Design review of a minibinder against a bacterial carbonic anhydrase

The target, a bacterial carbonic anhydrase: MKFCTAINCMDGRVQLPVIKYLQNRFDAEYVDAITEAGANRVLAIRDDPHLVESMLEKLKISLEKHHSVGVAIVGHYDCAGNPADRDEQIKHTKETIDFIHRHYPKIEIIGLWVDENWKVNEVA

The starting binder, 64 residues long: SLILTPEELEESVREIMEDIRDYIDKFIRYMREGDKEKADKALMMAIIDSKRMLEMLENAYKNL

The predicted pose of the binder on its target:
């Protein structure tokens, strides 16, 4: 069984688009879901350390128990938890990638943007 | 999960140590400003990063 990891918004509109994209992108059967409202902002800004710690604990399980082959950091159009525009959300996504990469330098980490048509774009 | 070379370990630890130092600096600044909420959050982030650094060092030690 092959796993990958989605660090994604809890928004229901982006779940299936992201899962389908990642199954193909990482050739993975399963996508572990780690969600928060505006997950990319939570890990970029880190102004709520309890949420940061909770997400990192789940990420550790995904990488160490499931052996996920890759991680995606997801931002999306019309995000209540991260009401920033596309360019600022991508900045948060890249900041989150850098943060996780300091702890897991060998894992492949990509950034995704789900646009207003609910299509997935790889942007980092 | 992934085994690091000594060079990769040094780079990651160095970067994490820089983050920890920055959080400690923020903690001190916020305490001086009387902003206890932000001070507590900065200190907690330093703790989170420290725990991750410890895990990386322990994993490296186990793979000698």
């Amino acid at each position: 069984m092959k796993f990958c990891t989605a660090i994604n918004c809890m928004d229901g509109r982006v779940q299936l688009p992201v899962i389908k994209y990642l199954q193909n992108r990482f050739d993975a059967e399963y996508v572990d879901a780690i969600t928060e409202a505006g997950a990319n902002r939570v890990l970029a800004i880190r102004d709520d350390p309890h949420l940061v710690e909770s997400m990192l604990e789940k990420l550790k399980i995904s990488l160490e128990k499931h052996h996920s082959v890759g991680v995606a950091i997801v931002g999306h159009y019309d995000c209540a938890g991260n009401p920033a525009d596309r360019d600022e959300q991508i900045k948060h996504t890249k900041e989150t990638i850098d943060f996780i990469h300091r702890h897991y330098p060998k894992i492949e980490i990509i950034g995704l943007w789900v646009d207003e048509n609910w299509k997935v774009n790889e942007v980092a | 999960s992934l085994i690091l070379t000594p060079e990769e370990l040094e780079e990651s630890v160095r970067e994490i140590m820089e983050d920890i130092r920055d959080y400690i600096d923020k903690f001190i600044r916020y305490m001086r400003e009387g902003d206890k909420e932000k001070a507590d959050k900065a200190l907690m982030m330093a703790i989170i990063d420290s725990k991750r650094m410890l895990e990386m060092l322990e994993n490296a030690y186990k793979n000698l």

The site takes in a target loop bearing R46 and D47, helical residues from P49 to E64, and a second stretch from helical F99, R102 and H103 into the loop of Y104 to I107. The binder's opening loop and first helix lie mainly along that second stretch, while its second helix runs past target P49, E53 and K60. Every structure and binding effect here is computed, and none is measured. Each variant is built on the working design, the best so far, and edited positions always belong to the binder.

Changing S to V at position 12 together with I to H at position 48 appears severely detrimental to predicted binding. S12 had hydrogen bonded to the backbone of target R102, and I48 had rested against target P49 and E53. Valine has no hydroxyl to offer, and histidine puts a polar ring in place of an aliphatic side chain. The variant yields no reliable bound model, so neither explanation can be checked, and both edits are dropped.

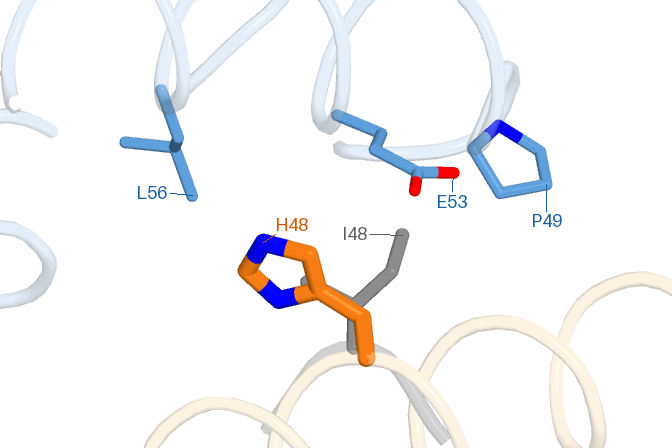
I to H at position 48 beside target P49, E53 and L56, with the old side chain in gray, the new one in orange and target residues in blue. The close-ups each come from a single predicted structure, whose polar contacts are dashed; the text goes by what most predictions agree on, which may be fewer bonds.

The variant with M to H at position 44 and N to R at position 59 is set against the working design, and its computed binding is superior. H44 keeps methionine's contact with target P49 and H50 and adds a hydrogen bond to target E53. N59 had no lasting partner, whereas the longer, positive R59 forms a salt bridge with target E64. Both plausibly help by engaging acidic side chains, and the pair enters the working design.

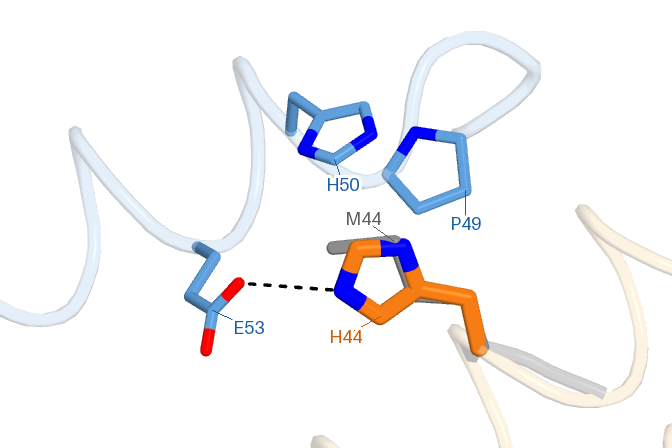
M to H at position 44, with target P49, H50 and E53.

With E to Q at position 8 and K to H at position 41, modelled association is disfavored relative to the working design. Q8 still lies against target K106 but loses the salt bridge. H41 retains lysine's hydrogen bond to the target D47 backbone and its contact with P49. Elsewhere, binder M45 gains target F99 and binder L2 loses target I107. This variant alone cannot apportion the loss, and it is set aside.

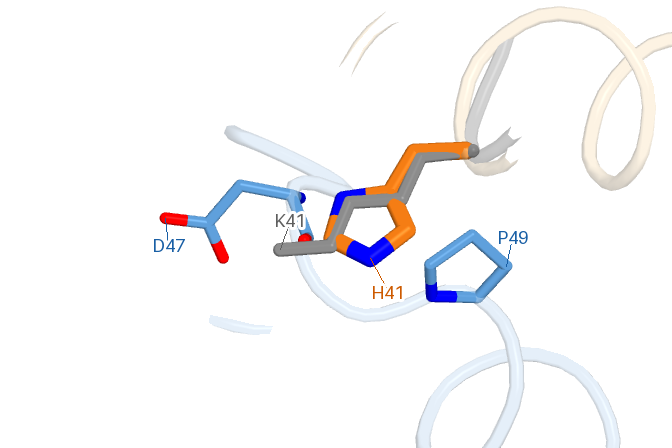
K to H at position 41, with target D47 and P49.

With E to K at position 8 and K to R at position 41 in place, predicted binding falls. Position 8 gives up its salt bridge to target K106 and only grazes P105, as might be expected of a lysine facing another lysine. R41 stays on target P49 but loses the hydrogen bond to the D47 backbone. Either loss could matter, and neither edit is kept.

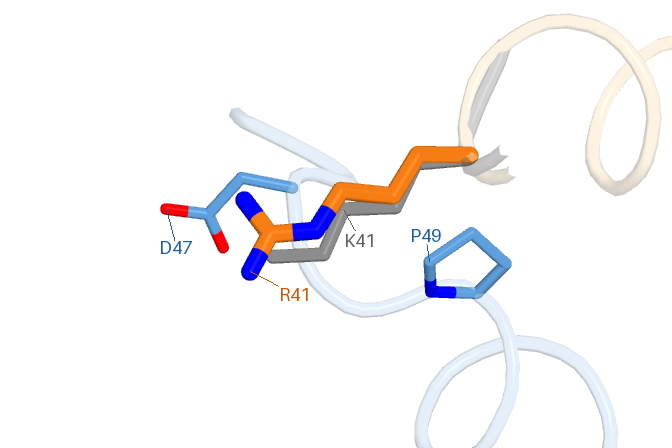
K to R at position 41, with target D47 and P49.

The variant carrying S to D at position 1 and H to I at position 44 is expected to be a weaker binder. D1 turns a glancing contact with target K106 into a salt bridge. I44 keeps target P49 but loses H50 and the hydrogen bond to E53, which an aliphatic side chain cannot make. A bridge at the chain's tip probably does not repay those losses, and the working design stands.

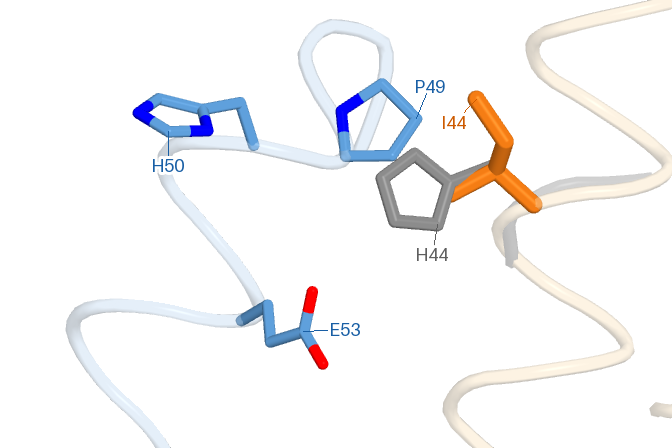
H to I at position 44, with target P49, H50 and E53.

Combining E to W at position 15 with K to F at position 41 is predicted to leave a far poorer binder. E15 had lain against target R102, and K41 had met target P49 and the D47 backbone. Both become bulky aromatics, and phenylalanine's side chain cannot donate a hydrogen bond. Crowding is possible, but with no trustworthy complex to inspect, the cause stays open. Both edits are discarded.

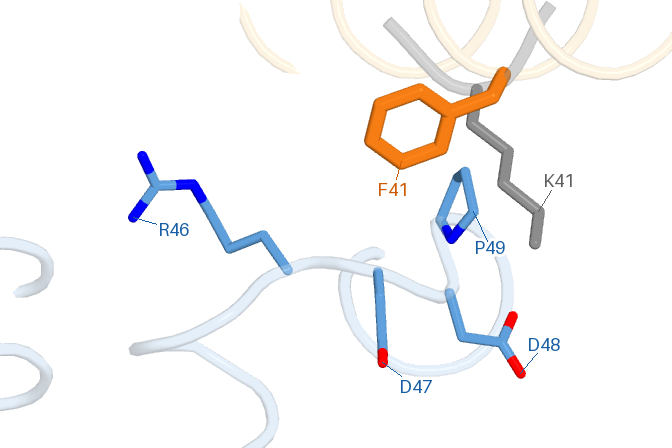
K to F at position 41, with target R46, D47, D48 and P49.

On its own, K to N at position 41 appears inconsequential for computed binding. Asparagine reproduces both the hydrogen bond to the target D47 backbone and the contact with P49. This suggests that the position does not need a positive charge and that a small polar amide can serve. With nothing gained, the working design keeps K41.

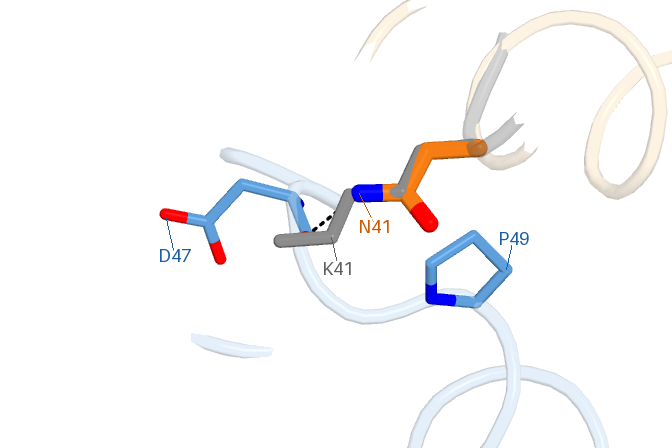
K to N at position 41, with target D47 and P49.

When S to I at position 12 and H to Y at position 44 are set against the working design, modelled binding is inferior. S12 only brushes target R102 and P105 in the working design, and I12 settles against P105. Y44 preserves histidine's contacts, including the hydrogen bond to target E53. The losses lie elsewhere: binder L2, I16 and M56 part from target I107, R102 and H103, respectively. The larger side chains may shift how the binder sits, and neither is retained.

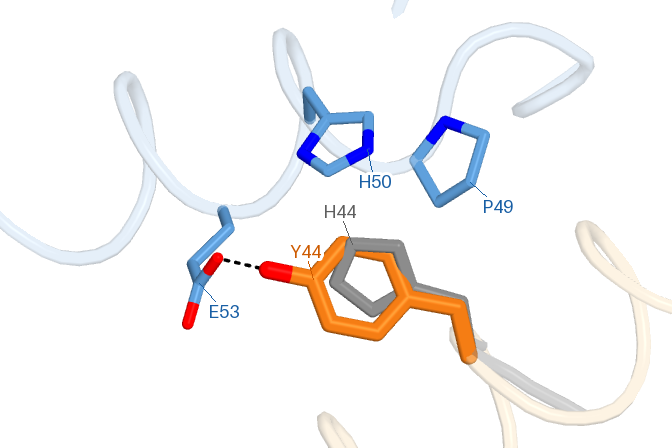
H to Y at position 44, with target P49, H50 and E53.

With only E to Q at position 8, predicted association is on par with the working design. Q8 stays against target K106 without the salt bridge, so that bridge seems dispensable, perhaps because water competes for such charges. The earlier loss with Q8 and H41 therefore points to H41 or to the combination, though the histidine's own contacts do not show why. E8 stays.

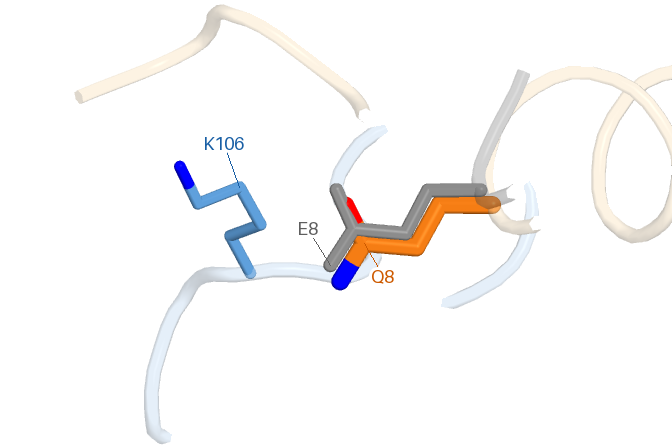
E to Q at position 8, with target K106.

With Y to F at position 23 and I to P at position 48, computed binding falls steeply. Phenylalanine lacks the hydroxyl with which Y23 could hydrogen bond to target R46. Proline removes the isoleucine lying on target P49 and E53, and it is likely to distort the binder's second helix. No dependable bound structure emerges to separate these effects, and the pair is dropped.

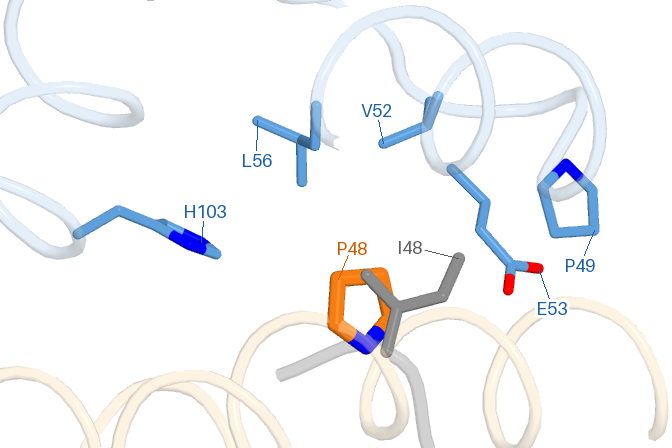
I to P at position 48, with target P49, V52, E53, L56 and H103.

The variant with M to E at position 45 is predicted to be a much weaker binder. M45 had nestled against target R46, P49 and V52, whereas E45 keeps only R46, now with a salt bridge. Binder I48 gains target V52 and binder R52 bridges to target E53, but binder E15 and I16 leave target R102, and binder K41 loses its hydrogen bond to the target D47 backbone. The likely lesson is that new ion pairs cannot replace nonpolar packing in this patch. M45 is kept.

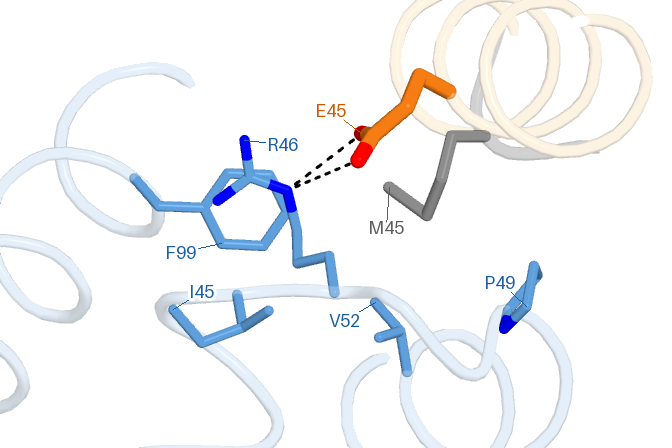
M to E at position 45, with target I45, R46, P49, V52 and F99.

Changing R to G at position 52 is predicted to leave a better binder than the working design. R52 had leaned on target H103 while holding its positive charge near target K60. Glycine hardly reaches H103, but it removes that like-charge pairing. Relief of repulsion, and perhaps of crowding, seems to outweigh both the lost contact and glycine's poor helix propensity. G52 joins the working design.

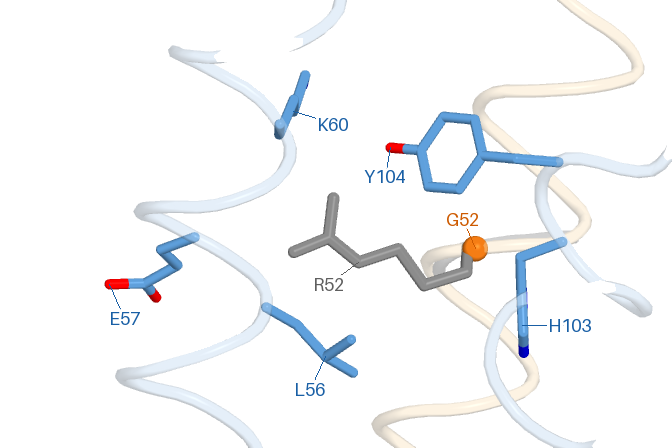
R to G at position 52, with target L56, E57, K60, H103 and Y104.

Pairing E to D at position 8 with D to E at position 19 appears to make little difference to modelled binding. D8 keeps the contact and salt bridge with target K106. D19 had rested on target R102 and bridged to it, while the longer E19 bridges to both R46 and R102 and touches F99. The extra contacts bring no evident net gain, so neither edit is adopted.

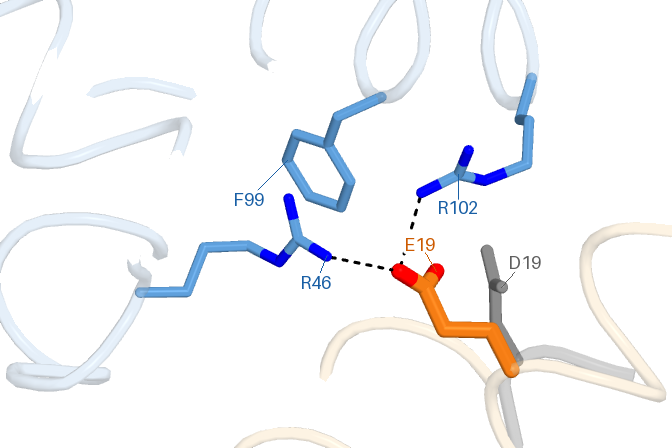
D to E at position 19, with target R46, F99 and R102.

The variant with L to F at position 4 and K to I at position 51 shows inferior computed binding. L4 had covered target P105 and K106, but F4 meets only P105. I51 loses lysine's salt bridge to target E53 and finds no stable partner. Binder D49 also loses its hydrogen bond to target H103, while binder E55 is no longer close to the like-charged target E64. Both edited positions give up contacts, so either may be responsible, and the variant is set aside.

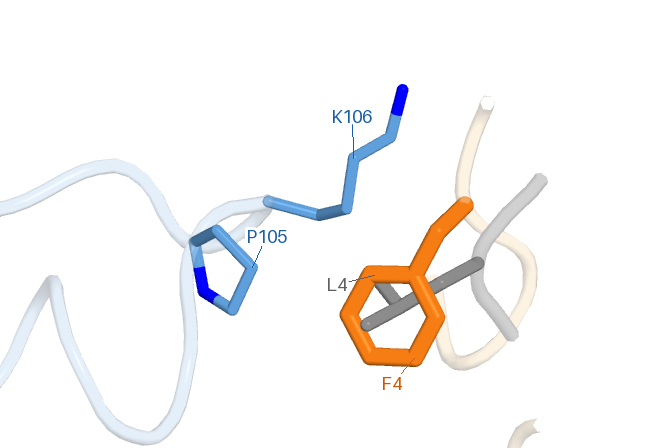
L to F at position 4, with target P105 and K106.

For the binder carrying E to L at position 15 and D to A at position 49, predicted association is favored over the working design. L15 lies against target R102 as glutamate did, and may better suit the arginine's hydrocarbon stem. A49 gives up the hydrogen bond to target H103 and makes only faint contact. Removing an acid that is costly to strip of water could help, as could two good helix formers, but the contacts alone do not explain the gain. Both edits are carried forward.

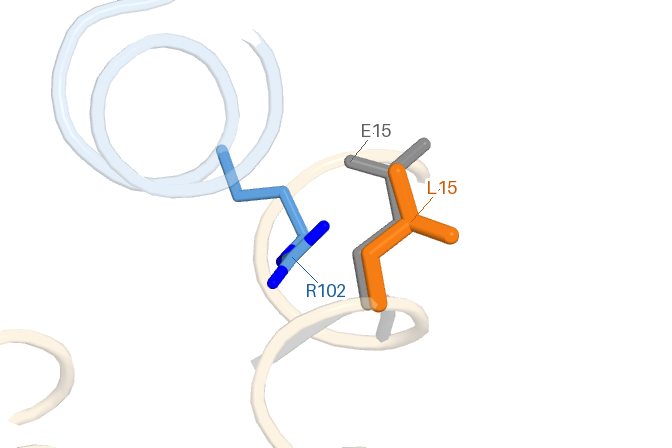
E to L at position 15, with target R102.

With E to D at position 8 and I to W at position 16, modelled binding falls sharply. D8 keeps its bridge to target K106 and adds P105. W16 keeps isoleucine's contacts with target R102 and H103, adding F99 and a hydrogen bond to the R102 backbone. Binder I48, M56 and R59 also gain contacts, but binder L2 loses target E64 and I107, and binder L4 loses target K106. Since D8 was tolerated in an earlier pair, tryptophan is the likelier cause, perhaps by levering the opening loop away. Neither edit is kept.

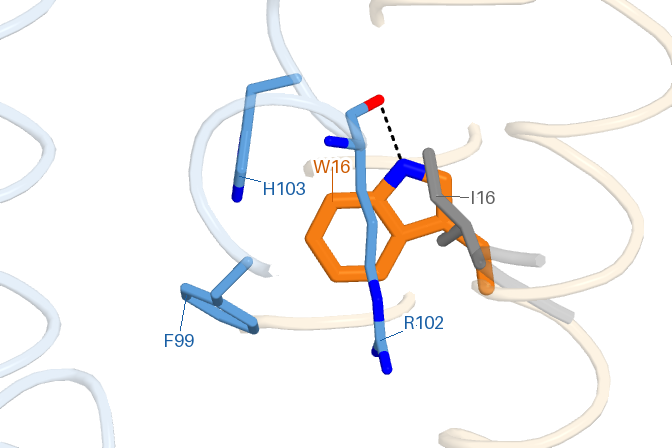
I to W at position 16, with target F99, R102 and H103.

The best design overall carries L15, H44, A49, G52 and R59. It is predicted to bind far better than the starting binder, and its interface is modelled with confidence.

Its sequence: SLILTPEELEESVRLIMEDIRDYIDKFIRYMREGDKEKADKALHMAIIASKGMLEMLERAYKNL

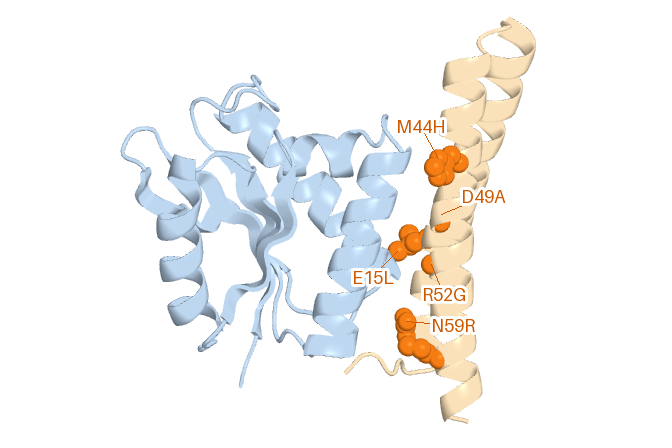
The whole final complex, with the target in pale blue, the binder in pale orange and the side chains that differ from the start as orange spheres.

The predictions favor a binder with nonpolar side chains on the target's P49 and V52 patch, supplied here by M45 and I48. The evidence is most direct at position 45, since I48 was only changed alongside other edits. Moderately sized aliphatic residues at binder positions 15 and 16 suit target R102 and H103, and leucines at 2 and 4 cover the Y104 to I107 loop.

Around this packing, the favored design answers target E53 with H44 and K51, target E64 with R59, target K60 with E55, target R102 with D19 and S12, and target R46 with Y23, though none of these pairings is tested alone. Position 52 does better as glycine than as arginine beside target K60, and alanine suits 49 in company with L15. Position 41 accepts lysine or asparagine, and position 8 does not need its charge.

The predictions argue against an acid at position 45 and, less directly, against proline within the second helix and large aromatics at 15, 16 or 41. New contacts are no guarantee of stronger predicted binding, especially when they come at the cost of existing packing.